Researcher: The target is the flavin reductase family oxidoreductase RutF from Nocardia, possibly just one domain of it: MFHRARRYLTRLGVVAARALRRHRSVLVTVYLANDPLALITGYTPGTALTLADRFDLDLTPRLADTALLERVFARDTGGPDDVVLGRIFDALNDHPEPGDEHLTTRWYSGGRRSLSVGDVVALSGRHYACAPIGWEPIAAPD

The starting design is a 69-residue minibinder: MKELRKKYKLSEEDEELIEEIEALFKEQAKKSGDPEFYYKLMQGAYNVLQHYGAEELREILEELKKKYQ

Modelled complex:
């Protein structure tokens, strides 16, 4: 009895997860800092930025990877955005996770330098500066 | 990291500058406990070198030295 019911619930969970994956994306906007000091010491209000790219990122989770990372990051602070930002940082530093290789190709085909400290990434309307440790929420830059 | 050095072929003068920066950042990386800290800071340093030049990176290094002395 439990084995059969668990199998039905697992199948319903798979269908729901697939539907959620098709509807989960975030608009990513990447700004590169135009201040050499910021590339080492970090963003400050007033740092000049150049809009470098904007794209939709598929947030469909790879359940095993996401569940593990969420447990780790929930205990170390940092929310789901930090996981997404880490994915972006890795791809824009020529170390894409499997499935993110197209982001790397897109980025460097535009002749851009690697993403670094001082640069800003927006996930929809939430802006984050790449800091030496983690990502710092910031107000939307003017 | 050695991989960043291979990515960016350096003159002998630029290698000396990068070695000074590596020493400074390795000391700070020991304090952070974050394995990505050193990589992120060195990537920033290489970006400054490649896109702004060695004189700019040297000036930033001298400012950092004053701050940490």
């Amino acid at each position: 009895m439990f084995h059969r019911a668990r199998r039905y619930l697992t199948r319903l969970g798979v269908v729901a997860a697939r539907a959620l994956r098709r509807h989960r994306s975030v608009l990513v906007t990447v700004y590169l800092a135009n201040d050499p000091l910021a590339l080492i010491t970090g963003y400050t209000p007033g740092t000049a930025l150049t809009l470098a790219d904007r794209f939709d990122l598929d947030l469909t989770p790879r359940l095993a990877d996401t569940a593990l990372l969420e447990r780790v990051f929930a205990r170390d602070t940092g929310g789901p955005d930090d996981v997404v930002l880490g994915r972006i940082f890795d791809a824009l530093n020529d170390h894409p996770e499997p499935g993110d290789e197209h982001l790397t190709t897109r980025w460097y085909s535009g002749g851009r330098r690697s993403l670094s400290v001082g640069d800003v990434v927006a996930l929809s309307g939430r802006h984050y500066a790449c800091a030496p440790i983690g990502w710092e929420p910031i107000a939307a830059p003017d | 990291m050695k991989e960043l050095r291979k990515k960016y072929k350096l003159s002998e003068e630029d290698e000396e500058l990068i070695e000074e920066i590596e020493a400074l950042f390795k000391e700070q990386a020991k304090k952070s406990g974050d394995p990505e800290f050193y990589y992120k800071l060195m990537q920033g340093a290489y970006n400054v070198l490649q896109h702004y030049g060695a004189e700019e990176l040297r000036e930033i290094l001298e400012e950092l030295k004053k701050k940490y002395q």

How does it sit?

Modeller: Every structure and binding effect here is computed, not measured. The binder's third helix makes most of the contacts. Its K40 lies against target F89, V117 and P132 and hydrogen-bonds to the backbone of A131 and G134, while its N47 meets target R113, S114 and S116. From the fourth helix, binder I60 rests on target P36, L37 and I40.

Researcher: After changing K to F at position 40, how does the binder compare with the start?

Modeller: It is predicted to bind far worse, with no reliable pose. Phenylalanine offers a nonpolar surface but cannot donate lysine's hydrogen bonds to the target backbone, which may explain the loss.

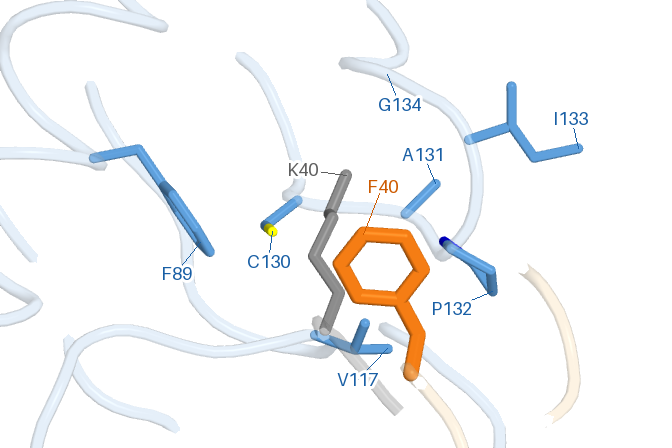
K to F at position 40, with the old side chain gray, the new one orange, and target residues including F89, A131 and G134 blue. These views use one predicted model apiece and draw its polar contacts as dashes; some don't hold up in repeat predictions, and the text doesn't count them.

Researcher: Would K to L at position 40 tighten or loosen the grip?

Modeller: Loosen it greatly, by prediction, and again the placement is uncertain. Leucine is smaller than phenylalanine, so the shared problem is probably the loss of lysine's reach and charged tip. K40 stays.

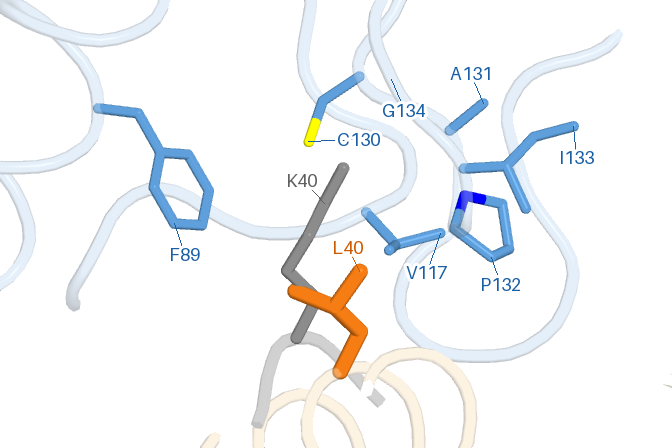
K to L at position 40, near target V117, A131 and G134.

Researcher: If I introduce A to M at position 45 and N to L at position 47, does binding go down?

Modeller: Yes, predicted binding drops, and no dependable pose emerges. Binder A45 only grazes target I40, so methionine may not fit there. Leucine gives up N47's hydrogen bonds to target S114 and S116. Either change could be responsible.

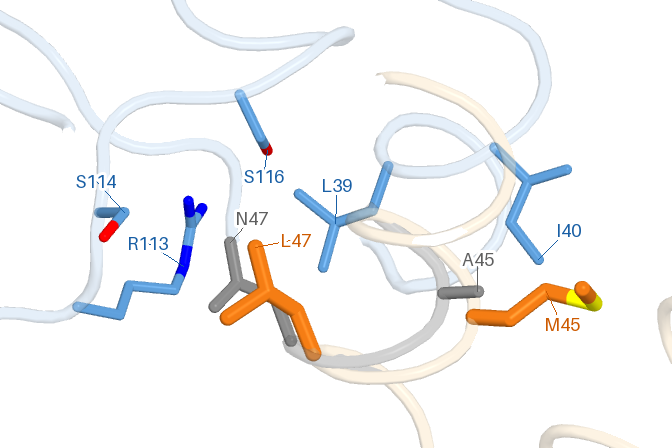
A to M at position 45 and N to L at position 47, near target I40, S114 and S116.

Researcher: Following L to Q at position 41 and E to F at position 63, how does it compare?

Modeller: It is predicted to bind better and becomes the current lead. Binder Q41 keeps leucine's contact with target P132, and adds packing and a backbone hydrogen bond with target I40. Binder F63 reaches target L37, where glutamate had no lasting contact. Binder Y39 and Q43 lose contact with target F89 and S114, respectively. Both changes carry forward, though neither can be credited alone.

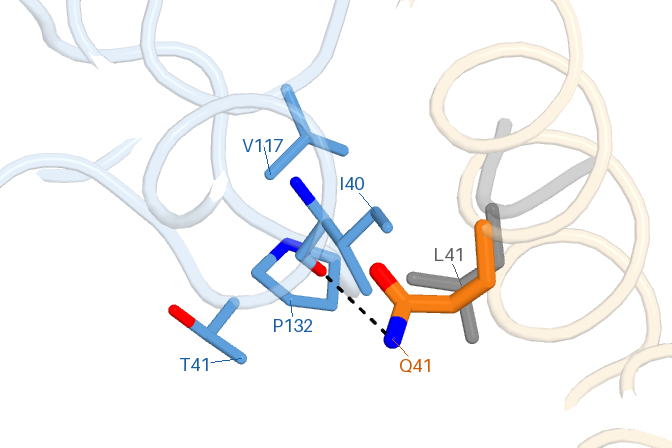
L to Q at position 41, near target I40 and P132.

Researcher: Would I to M at position 60 tighten or loosen the hold?

Modeller: Loosen it sharply, in the prediction. Methionine touches the same target P36, L37 and I40, and binder K40 regains a contact with target P132, so the contacts don't explain it. Perhaps the stiffer, branched isoleucine fits better.

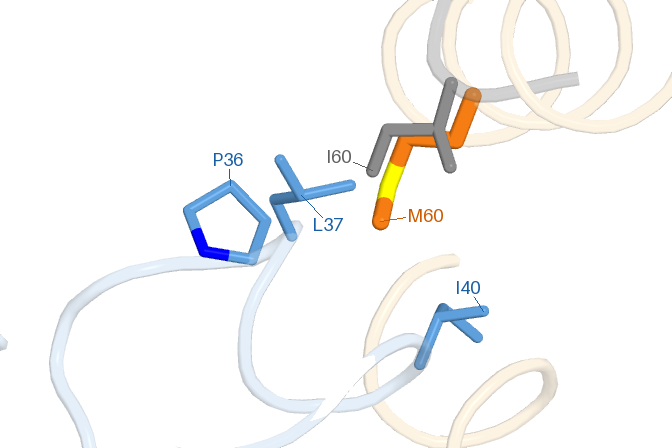
I to M at position 60, near target P36, L37 and I40.

Researcher: With F to M at position 25, does binding go down?

Modeller: No, it is expected to hold steady. The ring on the binder's second helix touches target I40, while methionine makes no stable contact, suggesting that this interaction contributes little. The current lead keeps F25.

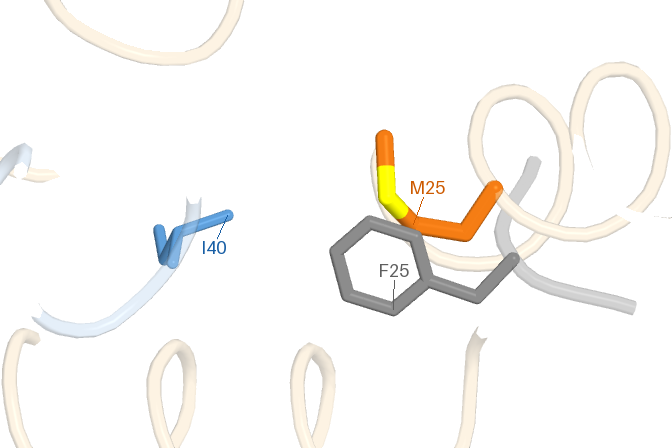
F to M at position 25, near target I40.

Researcher: How does Q to W at position 41 compare with the current lead?

Modeller: Modelled binding is far worse. Tryptophan retains the backbone hydrogen bond to target I40 and the packing against I40 and P132. Its bulk may be awkward, but the contacts show no cause.

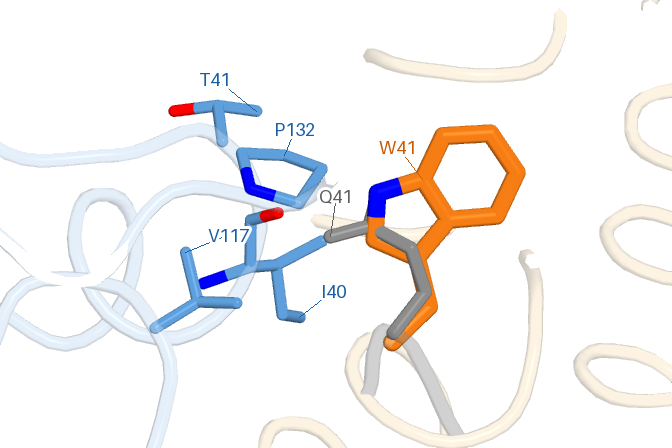
Q to W at position 41, near target I40 and P132.

Researcher: Would F to W at position 37 tighten or loosen the grip?

Modeller: Tighten it, the prediction says, and W37 joins the current lead. Both rings lie against target P132 and I133, and the larger may cover this nonpolar patch more fully. Binder E36 also gains a hydrogen bond to the target's G134 backbone, and binder K40 regains target P132. Meanwhile binder F25 and V48 lose target I40, and binder Q41 loses target P132.

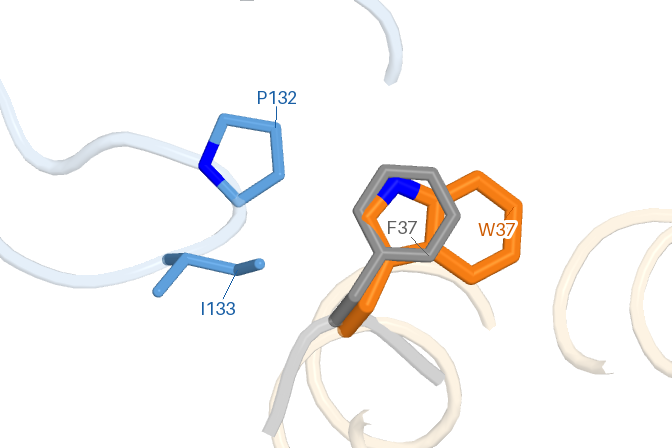
F to W at position 37, near target P132 and I133.

Researcher: If I introduce W to Q at position 37 and A to F at position 45, does binding fall?

Modeller: Yes, predicted binding falls steeply, leaving no trustworthy pose. Glutamine removes the ring covering target P132 and I133, while phenylalanine adds bulk where alanine just brushes target I40. Their effects can't be separated.

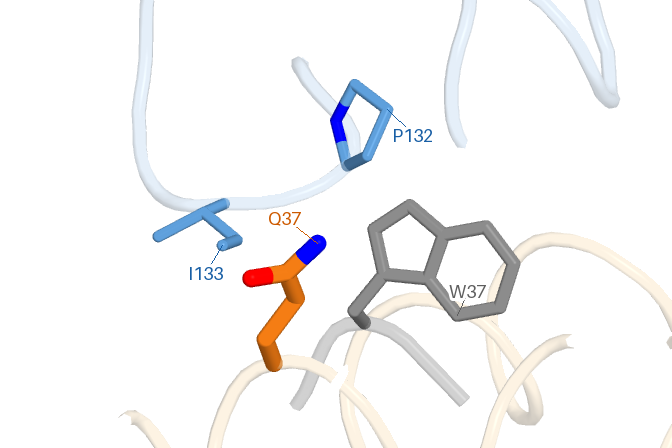
W to Q at position 37, overlaid on the earlier design's pose, near target P132 and I133.

Researcher: After I to K at position 60, how does the binder compare?

Modeller: It is predicted to bind far worse and can't be placed reliably. Isoleucine sits on the target's nonpolar P36, L37 and I40, where burying a charge would probably be costly.

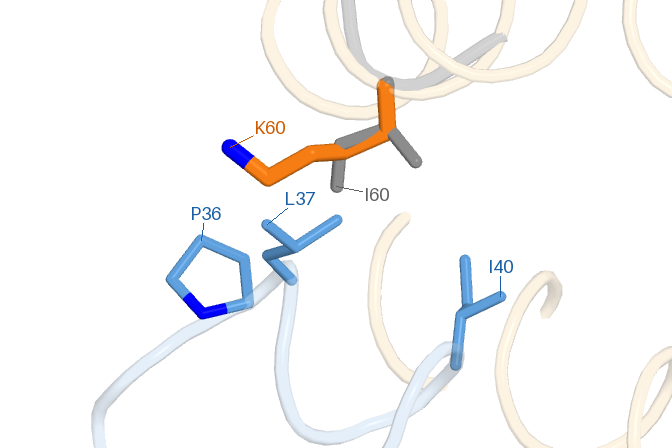
I to K at position 60, overlaid on the earlier design's pose, near target P36, L37 and I40.

Researcher: Would D to M at position 34 with E to A at position 36 tighten or loosen things?

Modeller: The computed grip is much looser, with no settled pose. Binder D34, in a loop, touches target I133, and binder E36 bonds to the target's G134 backbone. Alanine can't make that side-chain bond, and aspartate may help stabilize the start of the third helix, so either loss could matter.

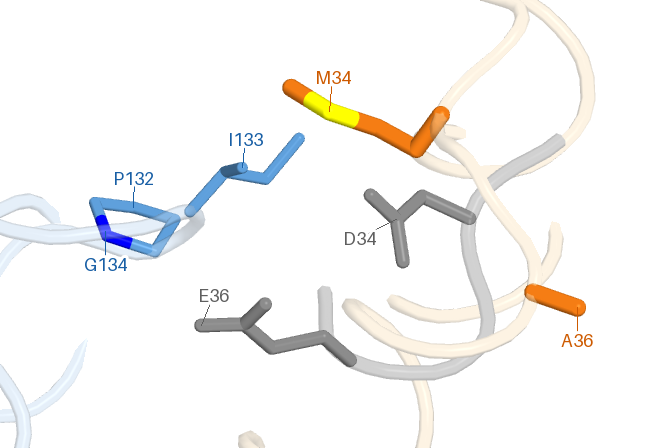
D to M at position 34 and E to A at position 36, overlaid on the earlier design's pose, near target I133 and G134.

Researcher: If I change Q to I at position 43, does binding go down?

Modeller: No, predicted binding goes up, and I43 enters the current lead. Glutamine, by this stage, hydrogen-bonds to target N93 and the L115 backbone. Isoleucine instead nestles against target F89 and S116, and covering that aromatic ring may be worth more than bonds that water can also supply. Binder F25 regains target I40, and binder E36 picks up target I133.

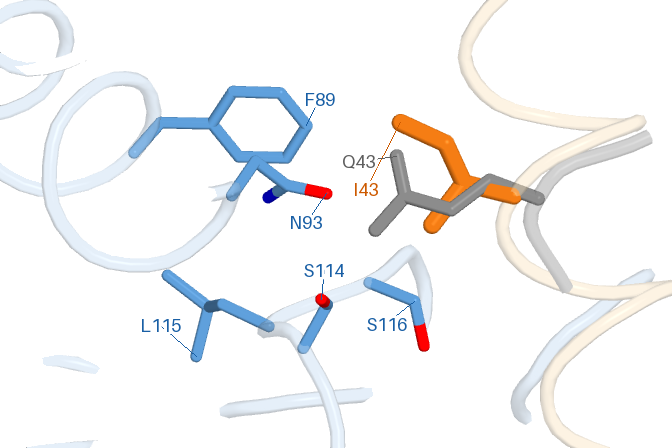
Q to I at position 43, near target F89, N93 and S116.

Researcher: How does N to E at position 47 compare?

Modeller: It is predicted to bind comparably, so N47 stays. Glutamate keeps target R113 and the S114 backbone bond, and trades the S116 bond for another to S114. Binder Q41 gains target P132, while binder I43 loses target S116. A negative charge beside the target's arginine brings no evident advantage.

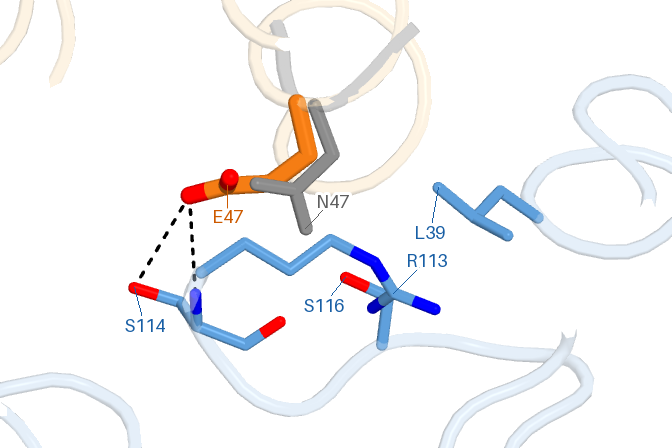
N to E at position 47, near target R113, S114 and S116.

Researcher: Would K to R at position 40 tighten or loosen the grip?

Modeller: Likely neither, by prediction. Arginine preserves lysine's packing and its backbone bonds to target A131 and G134, and adds target C130. Binder Q41 gains target P132, but binder E36 loses target I133 and G134. This fits a need for a long, positive hydrogen-bond donor. The current lead keeps lysine.

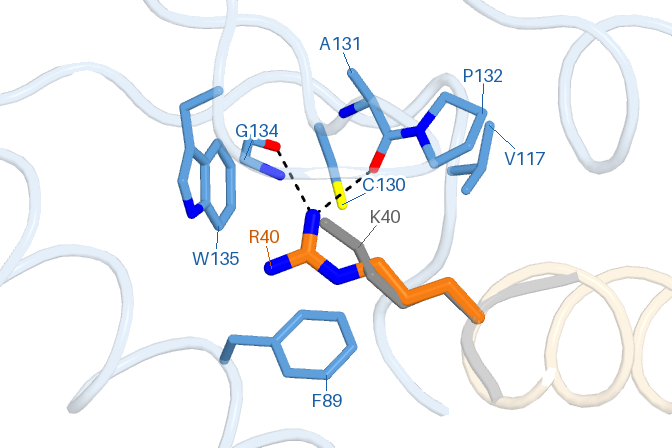
K to R at position 40, near target F89, C130, A131 and G134.

Researcher: With Y to F at position 52, does binding drop?

Modeller: No, modelled binding holds steady. The hydrogen bond to the target's N34 backbone goes, but the ring touches target N34 and P36, so the hydroxyl seems dispensable. Binder E56 also loses target P36. Y52 stays.

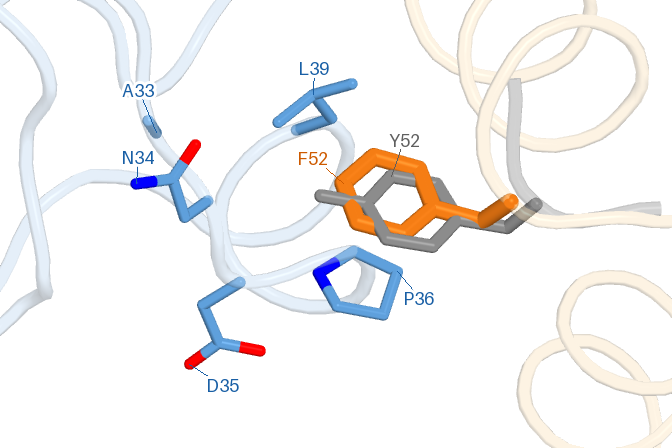
Y to F at position 52, near target N34 and P36.

Researcher: Following Q to I at position 41 and I to R at position 43, how does it compare?

Modeller: It is predicted to bind far worse. Binder I41 touches target P132 but loses glutamine's bond and packing with target I40. Binder R43 leaves target F89, bonding to N93 and touching S114 and S116. Binder E36 and W37 both lose target I133, and E36 its bond to target G134, although binder V48 regains target I40. Neither change can be blamed alone.

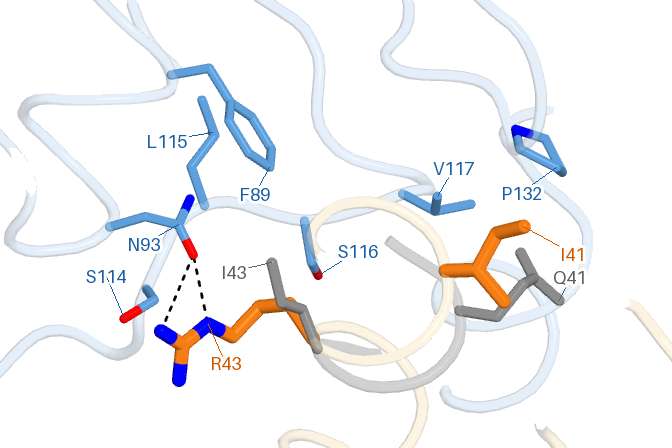
Q to I at position 41 and I to R at position 43, near target F89, N93 and P132.

Researcher: Which design is best overall?

Modeller: The one carrying W37, Q41, I43 and F63. It has a confidently modelled interface and is predicted to bind far better than the start: MKELRKKYKLSEEDEELIEEIEALFKEQAKKSGDPEWYYKQMIGAYNVLQHYGAEELREILEFLKKKYQ

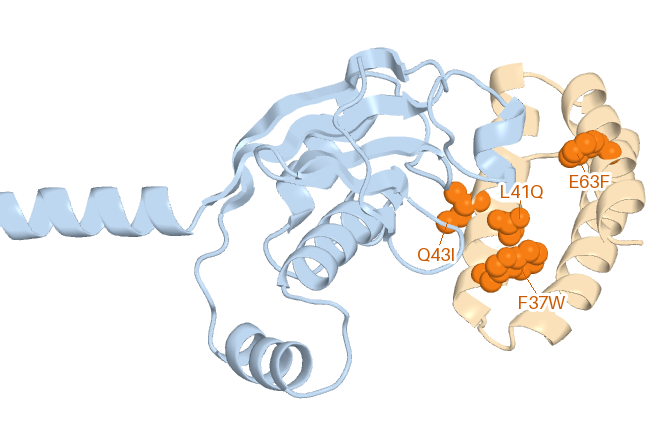
The whole final complex, with the target pale blue, the binder pale orange, and side chains that differ from the start as orange spheres.

Researcher: What does this target want from a binder?

Modeller: The predictions favor lysine or arginine at binder position 40, reaching the target backbone at A131 and G134. Around it they favor tryptophan at 37 over target P132 and I133, and isoleucine at 43 against target F89. On the target's P36, L37 and I40 patch, they favor isoleucine at 60, along with glutamine at 41 and phenylalanine at 63, whose gain is seen only as a pair. Position 47 accepts asparagine or glutamate facing the target's serines, while 25 tolerates methionine and 52 phenylalanine.

They disfavor nonpolar replacements at 40, tryptophan at 41, and methionine or lysine at 60. Less certainly, because those changes come in pairs, they warn against bulk at 45, leucine at 47, glutamine at 37, removing the acids at 34 and 36, and isoleucine at 41 with arginine at 43.